Student: The target is a PadR-like family transcriptional regulator from Gimesia: MLPNLTHLQFFVLSVLLDGQKSGREVRDLLATKHGQKKTLAAFYQLMSRLEESGMVKGWYESKHVEGVTIKERRYEILGSGIKAVEVQESFYSNVSSELNFGGAT

The starting antibody Fv, with its heavy (HC) and light (LC) chains each numbered sequentially, is: VH: EVQLQQSGPELVKPGASVKVSCKASGYTFTKHYMYWVKQNHGESLEWIAYIKPAEGDAFYNQKFQGKATVTLDKSSSTAFMHLNSLTSEDSAVYYCARGKLALDFWGQGTLVTVSA VL: QAVVTQESALTTSPGETVTLTCRSSTGAITELHNVNWVQEKPDHLFSGLIGVTSYRAPGVPARFSGSLTGDKAVLTITGAQTEDEAIYFCALRYNSDIVFGGGTKLTVL

Folding the sequences together gives this model.
């Protein structure tokens, strides 16, 4: 049985269904598409919790940009994360169907 | 329909170079990583590299560093793999494959034969 | 250097459930290995079946499933069909590296 996701966890995992992303990419998407600006510390605590739960894998990657080495952390969704999203999506779909919000779309 | 169309077979001499192309169609090219794989005599598979089309960053198997260089052209939705300083050990079939959560679609393969 | 080991050959019959295994020389296979299963049919026809241990690629028949059992990764074909006769490779991620197994030739008689 997979754990229930917070809204923020659900969003992050859903974003990672599009493949691996840098922490910067995920954090920017939280800010622009979800309206959730997070400090670096709060963001990496969120991601650390997803890693500890086994839903996400994180690793460091070095880039060489204009003579400067930049370290970035990248993330990818794991199997349990995909399952957790599917379970949560099914729940949302069932609730929405029961409420019958006008039958459109 | 998703399709990865690779360039045709190559017959080259030792010491030469070859550039294999992989033209993608039927999907948004920047939404999937592109992987390159070597198949030795229809047997074992070895991963060579993958490239992130959105950023152009490439990641290599250490065994192929210095041997292979992967690049891409977003405007033509085409990925490339350049093999240099070819020897008979480089004779193989080379595949491109796209990946997001799985390596779901593969090119038809490009036979590279290195013969004196 | 990690070595990924698979059965060299397996034989099954139409309708049977068959299990293909994948082992790592480094120890137990976990979700962090991001296991992939790839099918090679005659004339170098490759397609991906499974990624991220258990994620079935779009269009792949539901009879194919991936899982972890004990220390091994497993591809299960529930109700094998004659068209499933192929070579099956697993691939494991070790940090940035990807290592393929030697492949299992599945015969369906």
């Amino acid at each position: 049985m997979l754990p229930n996701l917070t809204h923020l966890q659900f969003f992050v995992l859903s974003v990672l269904l599009d493949g691996q992303k840098s922490g910067r990419e995920v954090r920017d998407l939280l800010a622009t598409k979800h309206g959730q600006k997070k400090t670096l510390a709060a963001f990496y605590q969120l991601m650390s919790r997803l890693e500890e739960s086994g839903m996400v894998k994180g690793w460091y990657e070095s880039k060489h940009v204009e003579g400067v080495t930049i370290k970035e952390r990248r993330y990818e969704i794991l199997g349990s994360g995909i399952k957790a999203v599917e379970v949560q999506e099914s729940f949302y779909s069932n609730v929405s169907s029961e409420l019958n919000f006008g039958g459109a779309t | 329909e998703v399709q990865l169309q690779q360039s045709g077979p190559e017959l080259v001499k030792p010491g030469a170079s070859v550039k294999v192309s992989c033209k993608a169609s039927g999907y948004t090219f920047t939404k999937h990583y592109m992987y390159w794989v070597k198949q030795n005599h229809g047997e074992s598979l070895e991963w060579i590299a993958y490239i992130k089309p959105a950023e152009g960053d490439a990641f290599y198997n250490q065994k192929f560093q210095g041997k292979a260089t992967v690049t891409l052209d977003k405007s033509s939705s085409t990925a490339f793999m350049h093999l240099n300083s070819l020897t008979s050990e480089d004779s193989a079939v080379y595949y491109c494959a796209r990946g997001k959560l799985a390596l779901d679609f593969w090119g038809q393969g490009t036979l590279v034969t290195v013969s004196a | 250097q990690a070595v990924v080991t698979q059965e060299s050959a397996l034989t099954t019959s139409p309708g049977e459930t068959v299990t293909l295994t994948c082992r790592s020389s480094t120890g137990a296979i976990t979700e962090l290995h991001n296991v992939n299963w790839v099918q090679e049919k005659p004339d170098h026809l490759f397609s991906g079946l499974i990624g991220v241990t258990s994620y079935r690629a779009p269009g792949v028949p539901a009879r194919f499933s991936g899982s972890l059992t004990g220390d091994k990764a497993v591809l299960t074909i529930t109700g094998a069909q004659t068209e499933d006769e192929a070579i099956y490779f697993c691939a494991l991620r070790y940090n940035s590296d990807i290592v393929f197994g030697g492949g299992t030739k599945l015969t369906v008689l």

Tutor: Every structure and outcome here is a computed prediction, not a measurement.

Student: The first round is HC E55L, in CDR-H2. The glutamate sits near a like charge, target E25. Is the variant predicted to outperform the starting design?

Tutor: No, it does far worse, so the baseline stays. It yields no reliable pose, and the contacts don't explain why.

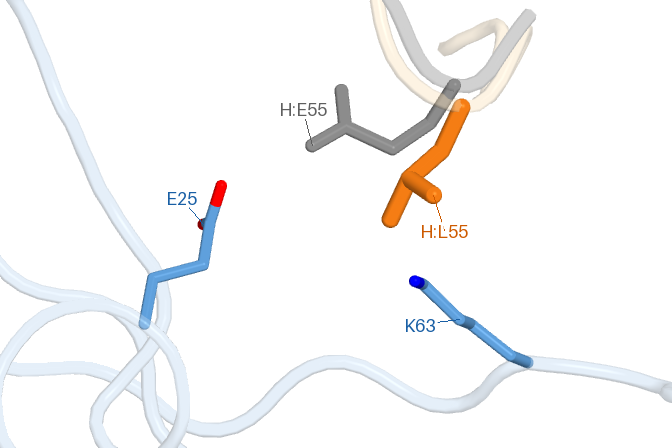
HC E55L overlaid on the earlier pose near target E25 and K63, with the old side chain gray, the new one orange and target residues blue. Here and below, any dashes link polar atoms that lie close in one sampled model; the description keeps to bonds found in a majority of the models.

Student: In CDR-H1, HC Y33 lies against target Q20 and hydrogen-bonds to it and R74. Should HC Y33F count as a predicted gain in binding?

Tutor: No, it is a large loss, with no dependable pose. Phenylalanine lacks the hydroxyl, but that alone doesn't establish the cause.

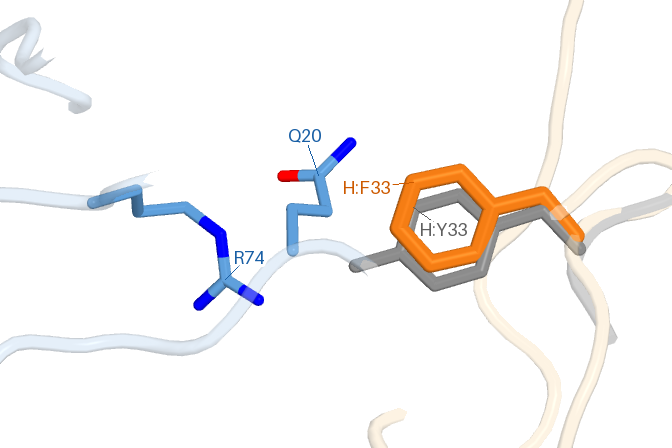
HC Y33F overlaid on the earlier pose, with target Q20 and R74.

Student: LC L32, in CDR-L1, rests on target K57 and hydrogen-bonds to it through the backbone. True or false: LC L32E is predicted to bind less tightly.

Tutor: False, it is modelled as tighter and becomes the baseline. Glutamate keeps both contacts and adds target L78, while contacts shift elsewhere. An acid plausibly suits the nearby lysine, though no salt bridge appears between them.

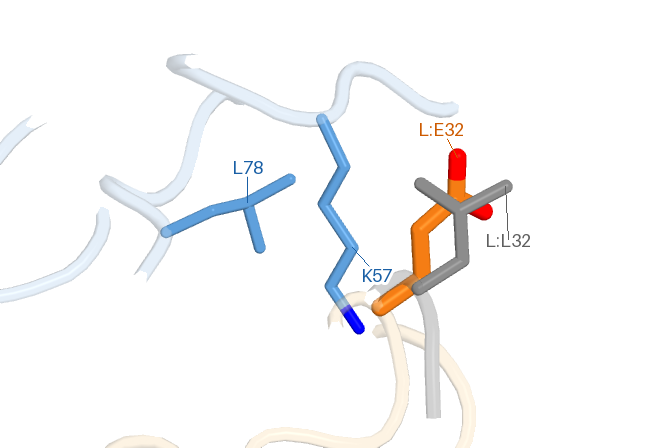
LC L32E with target K57 and L78.

Student: LC N95, in CDR-L3, leans on target W59. Is LC N95E expected to beat the baseline?

Tutor: No, it underperforms. Glutamate still meets W59, so the contacts offer no clear reason.

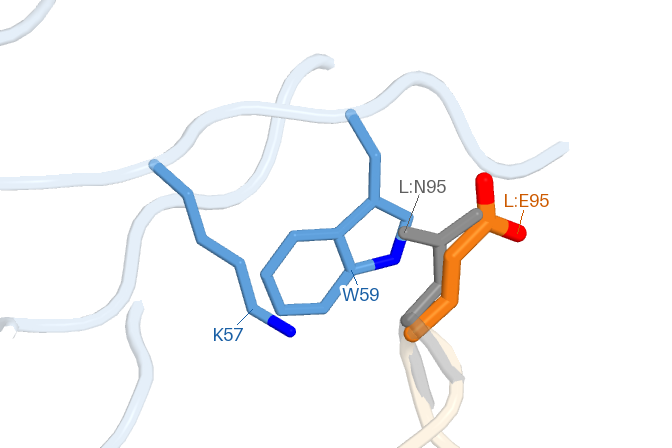
LC N95E with target K57 and W59.

Student: Does LC N95K, at that same spot against target W59, gain predicted binding?

Tutor: No, it loses heavily, and no convincing pose emerges. With both charges faring poorly, I infer that this spot beside an aromatic ring prefers a neutral residue.

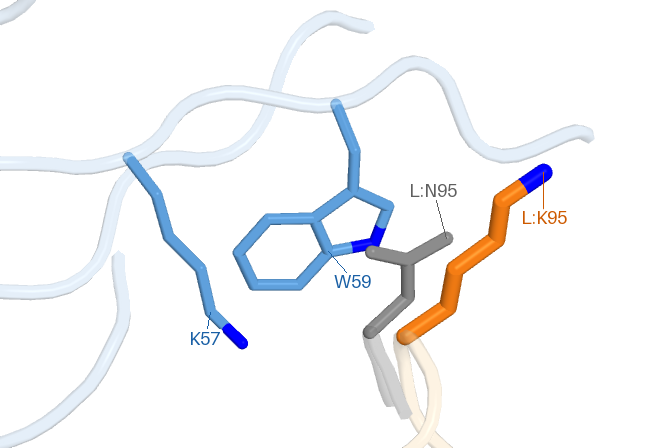
LC N95K with target K57 and W59.

Student: HC K52, in CDR-H2, forms a salt bridge with target E25 but sits near R74. True or false: HC K52D weakens predicted binding.

Tutor: False, it strengthens it, and we carry it forward. Aspartate has its own like-charge neighbour in E25, but HC Y33 now hydrogen-bonds to target R74, and HC E55 pairs with R24 instead of K21. Removing a positive charge near R74 probably helps the loop settle.

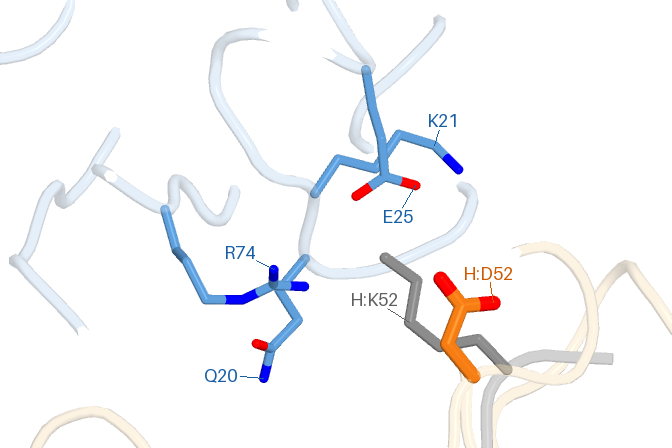
HC K52D with target Q20, K21, E25 and R74.

Student: HC E55 now bridges to target R24 and presses against E25. Is HC E55L predicted to outperform this baseline?

Tutor: No, it is on par, so we keep glutamate. Leucine still lies against E25, and losing an attraction may offset losing a repulsion. The same change was very costly earlier, so its effect evidently depends on the surrounding design.

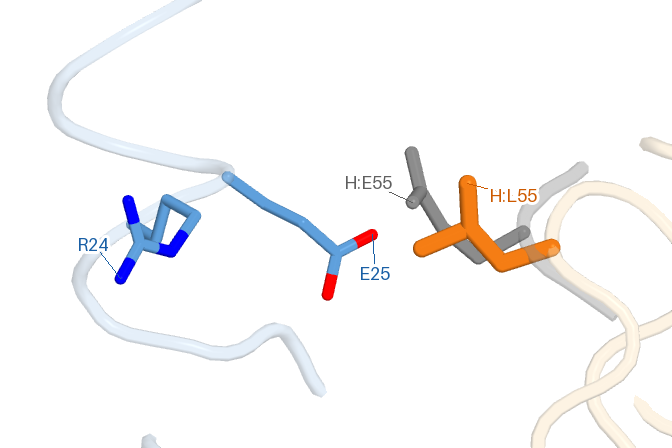
HC E55L with target R24 and E25.

Student: LC E31, in CDR-L1, only grazes target L78 and G79. Is LC E31L a predicted gain?

Tutor: No, it is a loss. Leucine just brushes L78, and small gains elsewhere don't compensate. Perhaps a greasy side chain stays too exposed here.

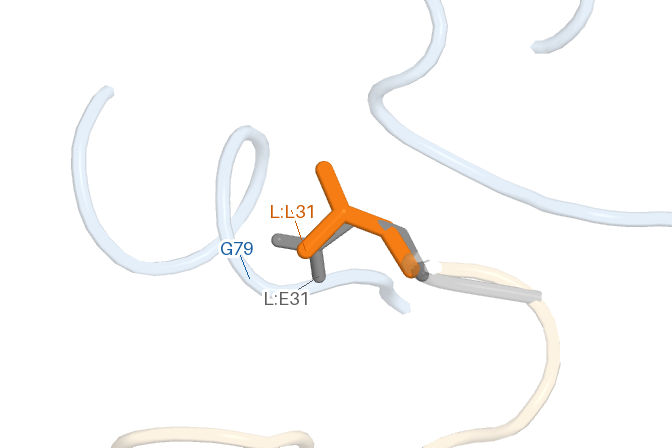
LC E31L with target G79.

Student: HC D57, in CDR-H2, pairs with target K63 but lies near E25 and E72. True or false: HC D57I is expected to bind less tightly.

Tutor: False, predicted binding is roughly equal, and the baseline stands. Isoleucine hardly reaches K63. The salt bridge and the repulsions may have been cancelling out.

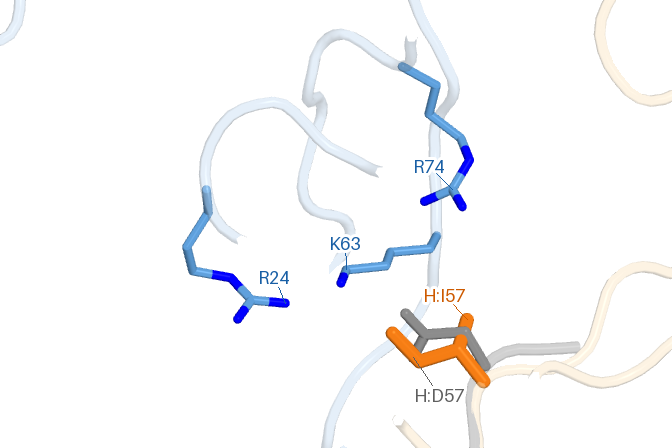
HC D57I with target R24, K63 and R74.

Student: LC S96, in CDR-L3, hydrogen-bonds to target W59 and E61. Does LC S96N come out ahead in the predictions?

Tutor: No, it falls behind. Asparagine touches E61 but makes neither bond. Serine's short hydroxyl probably fits this strand better than a longer amide.

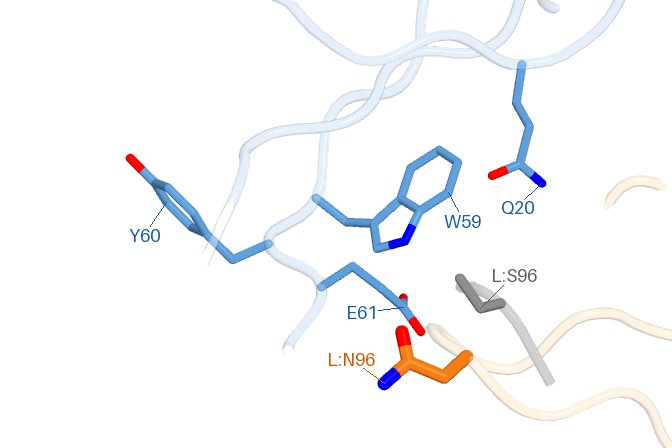
LC S96N with target Q20, W59, Y60 and E61.

Student: HC Y33 lies against target Q20 and hydrogen-bonds to its backbone and to R74. Does HC Y33H gain predicted binding?

Tutor: No, it is neutral, so tyrosine stays. Histidine keeps both Q20 contacts and loses R74. New CDR-H2 contacts with target S22 and R24 may make up the difference.

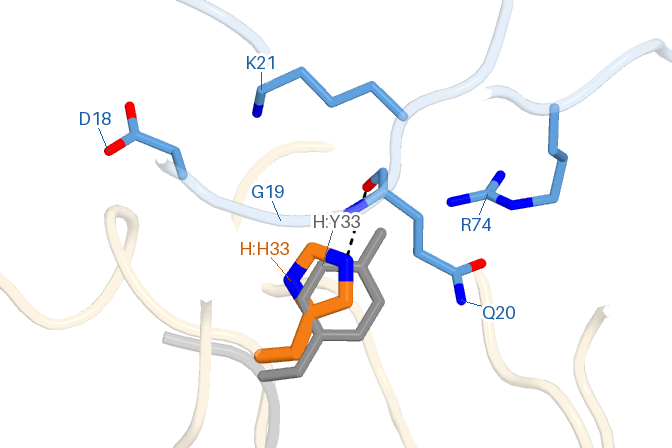
HC Y33H with target D18, G19, Q20, K21 and R74.

Student: HC Y33V replaces that same tyrosine at target Q20 and R74. True or false: predicted binding weakens.

Tutor: False, it tightens, giving a new baseline. Valine keeps only the packing on Q20. Two salt bridges to target D18 disappear, but HC H32 now hydrogen-bonds to D18's backbone, and the HC K31 backbone bonds to target K21. A smaller side chain may let the loop sit closer. Tyrosine's hydrogen bonds are evidently dispensable here, which leaves the phenylalanine result unexplained.

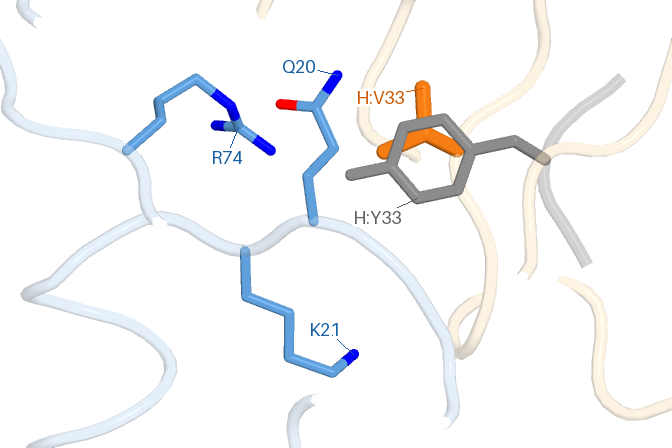
HC Y33V with target Q20, K21 and R74.

Student: With HC V33 resting on target Q20, is HC V33D predicted to do better than the baseline?

Tutor: No, it does far worse. Aspartate scarcely touches Q20, and the loop's new hydrogen bonds vanish. Small size isn't enough; a charge is probably costly in this close-packed spot.

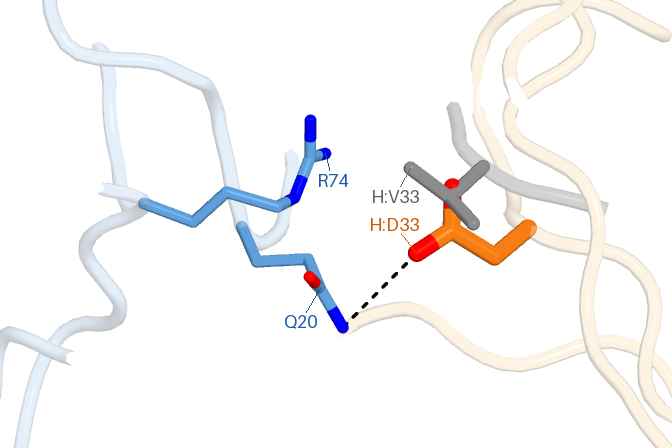
HC V33D with target Q20 and R74.

Student: LC N34, in CDR-L1, sits against target E76 and hydrogen-bonds to it. Should LC N34K be considered a predicted gain?

Tutor: No, it loses badly and gives no trustworthy pose. Lysine might seem to suit E76, but LC R93 already pairs with that acid, so another long, positive side chain may crowd the site.

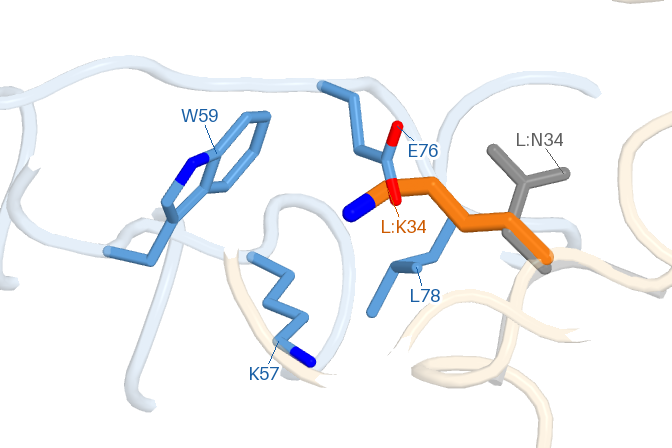
LC N34K overlaid on the earlier pose, with target K57, W59, E76 and L78.

Student: LC N95 now only skims target K57 and W59. True or false: LC N95F lowers predicted affinity.

Tutor: False, it is about level, and we keep asparagine. The ring packs against W59, while LC E32 loses packing on target K57 and LC S96 loses a bond to Y60. That looks like an even trade, and fits a preference for neutral residues.

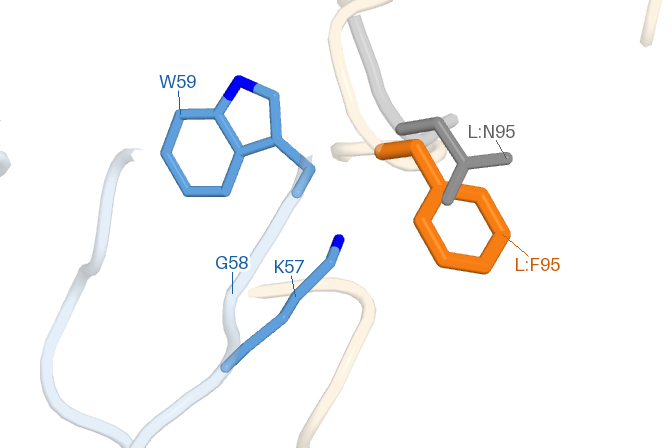
LC N95F with target K57, G58 and W59.

Student: HC D52 now touches target R74 and forms a salt bridge with it, still close to E25. Is HC D52W expected to outperform the baseline?

Tutor: No, it falls far short. Tryptophan contacts target Q20 and R74, but the bridge goes, as do the hydrogen bonds from HC K31 and H32. Its bulk probably displaces CDR-H1.

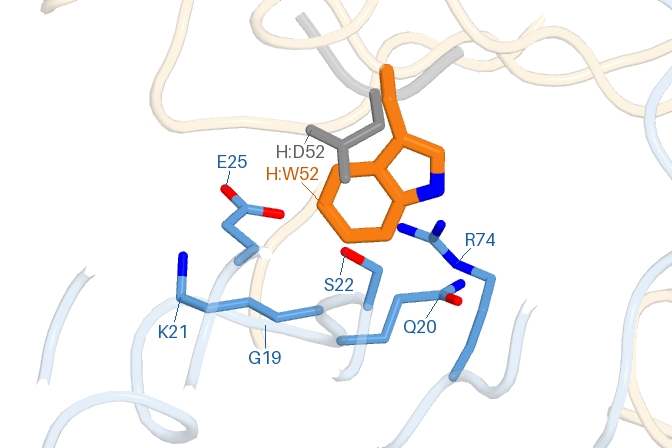
HC D52W with target G19, Q20, K21, S22, E25 and R74.

Student: Which design is best overall?

Tutor: The one carrying LC L32E, HC K52D and HC Y33V. It has a confidently modelled interface and is predicted to bind far better than the start: VH: EVQLQQSGPELVKPGASVKVSCKASGYTFTKHVMYWVKQNHGESLEWIAYIDPAEGDAFYNQKFQGKATVTLDKSSSTAFMHLNSLTSEDSAVYYCARGKLALDFWGQGTLVTVSA VL: QAVVTQESALTTSPGETVTLTCRSSTGAITEEHNVNWVQEKPDHLFSGLIGVTSYRAPGVPARFSGSLTGDKAVLTITGAQTEDEAIYFCALRYNSDIVFGGGTKLTVL

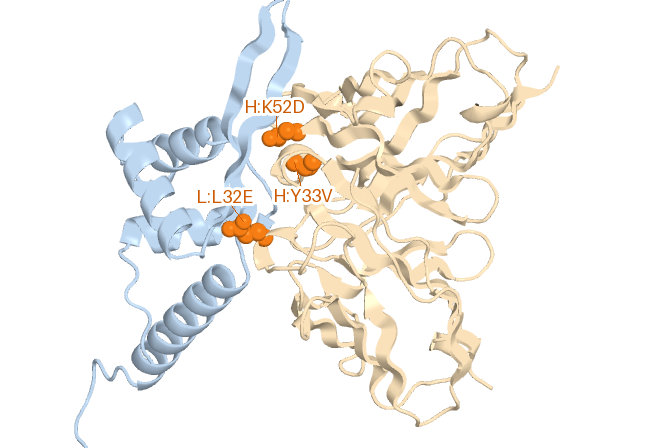
The final complex, with the target pale blue, the binder pale orange and the changed side chains as orange spheres.

Student: So what does this target want from a binder?

Tutor: On the heavy chain, the predictions favor a compact, nonpolar residue at HC 33 against target Q20, with its loop hydrogen-bonding to D18 and K21, and a small acid at HC 52 beside target R74. HC 55 and 57 face mixed charges and can tolerate hydrophobic replacements, though HC 55 does so in only one of the two settings tried.

On the light chain, they favor glutamate at LC 32 by target K57, asparagine at LC 34 on E76, a neutral residue at LC 95 near W59, and serine at LC 96 bonding to Y60 and E61. HC L101 and LC V52 cover the target's hydrophobic L17, L78 and I82, and LC R93 pairs with E76, though these positions are untested.

The changes to avoid are aspartate or phenylalanine at HC 33, lysine or tryptophan at HC 52, leucine at LC 31, lysine at LC 34, either charge at LC 95 and asparagine at LC 96.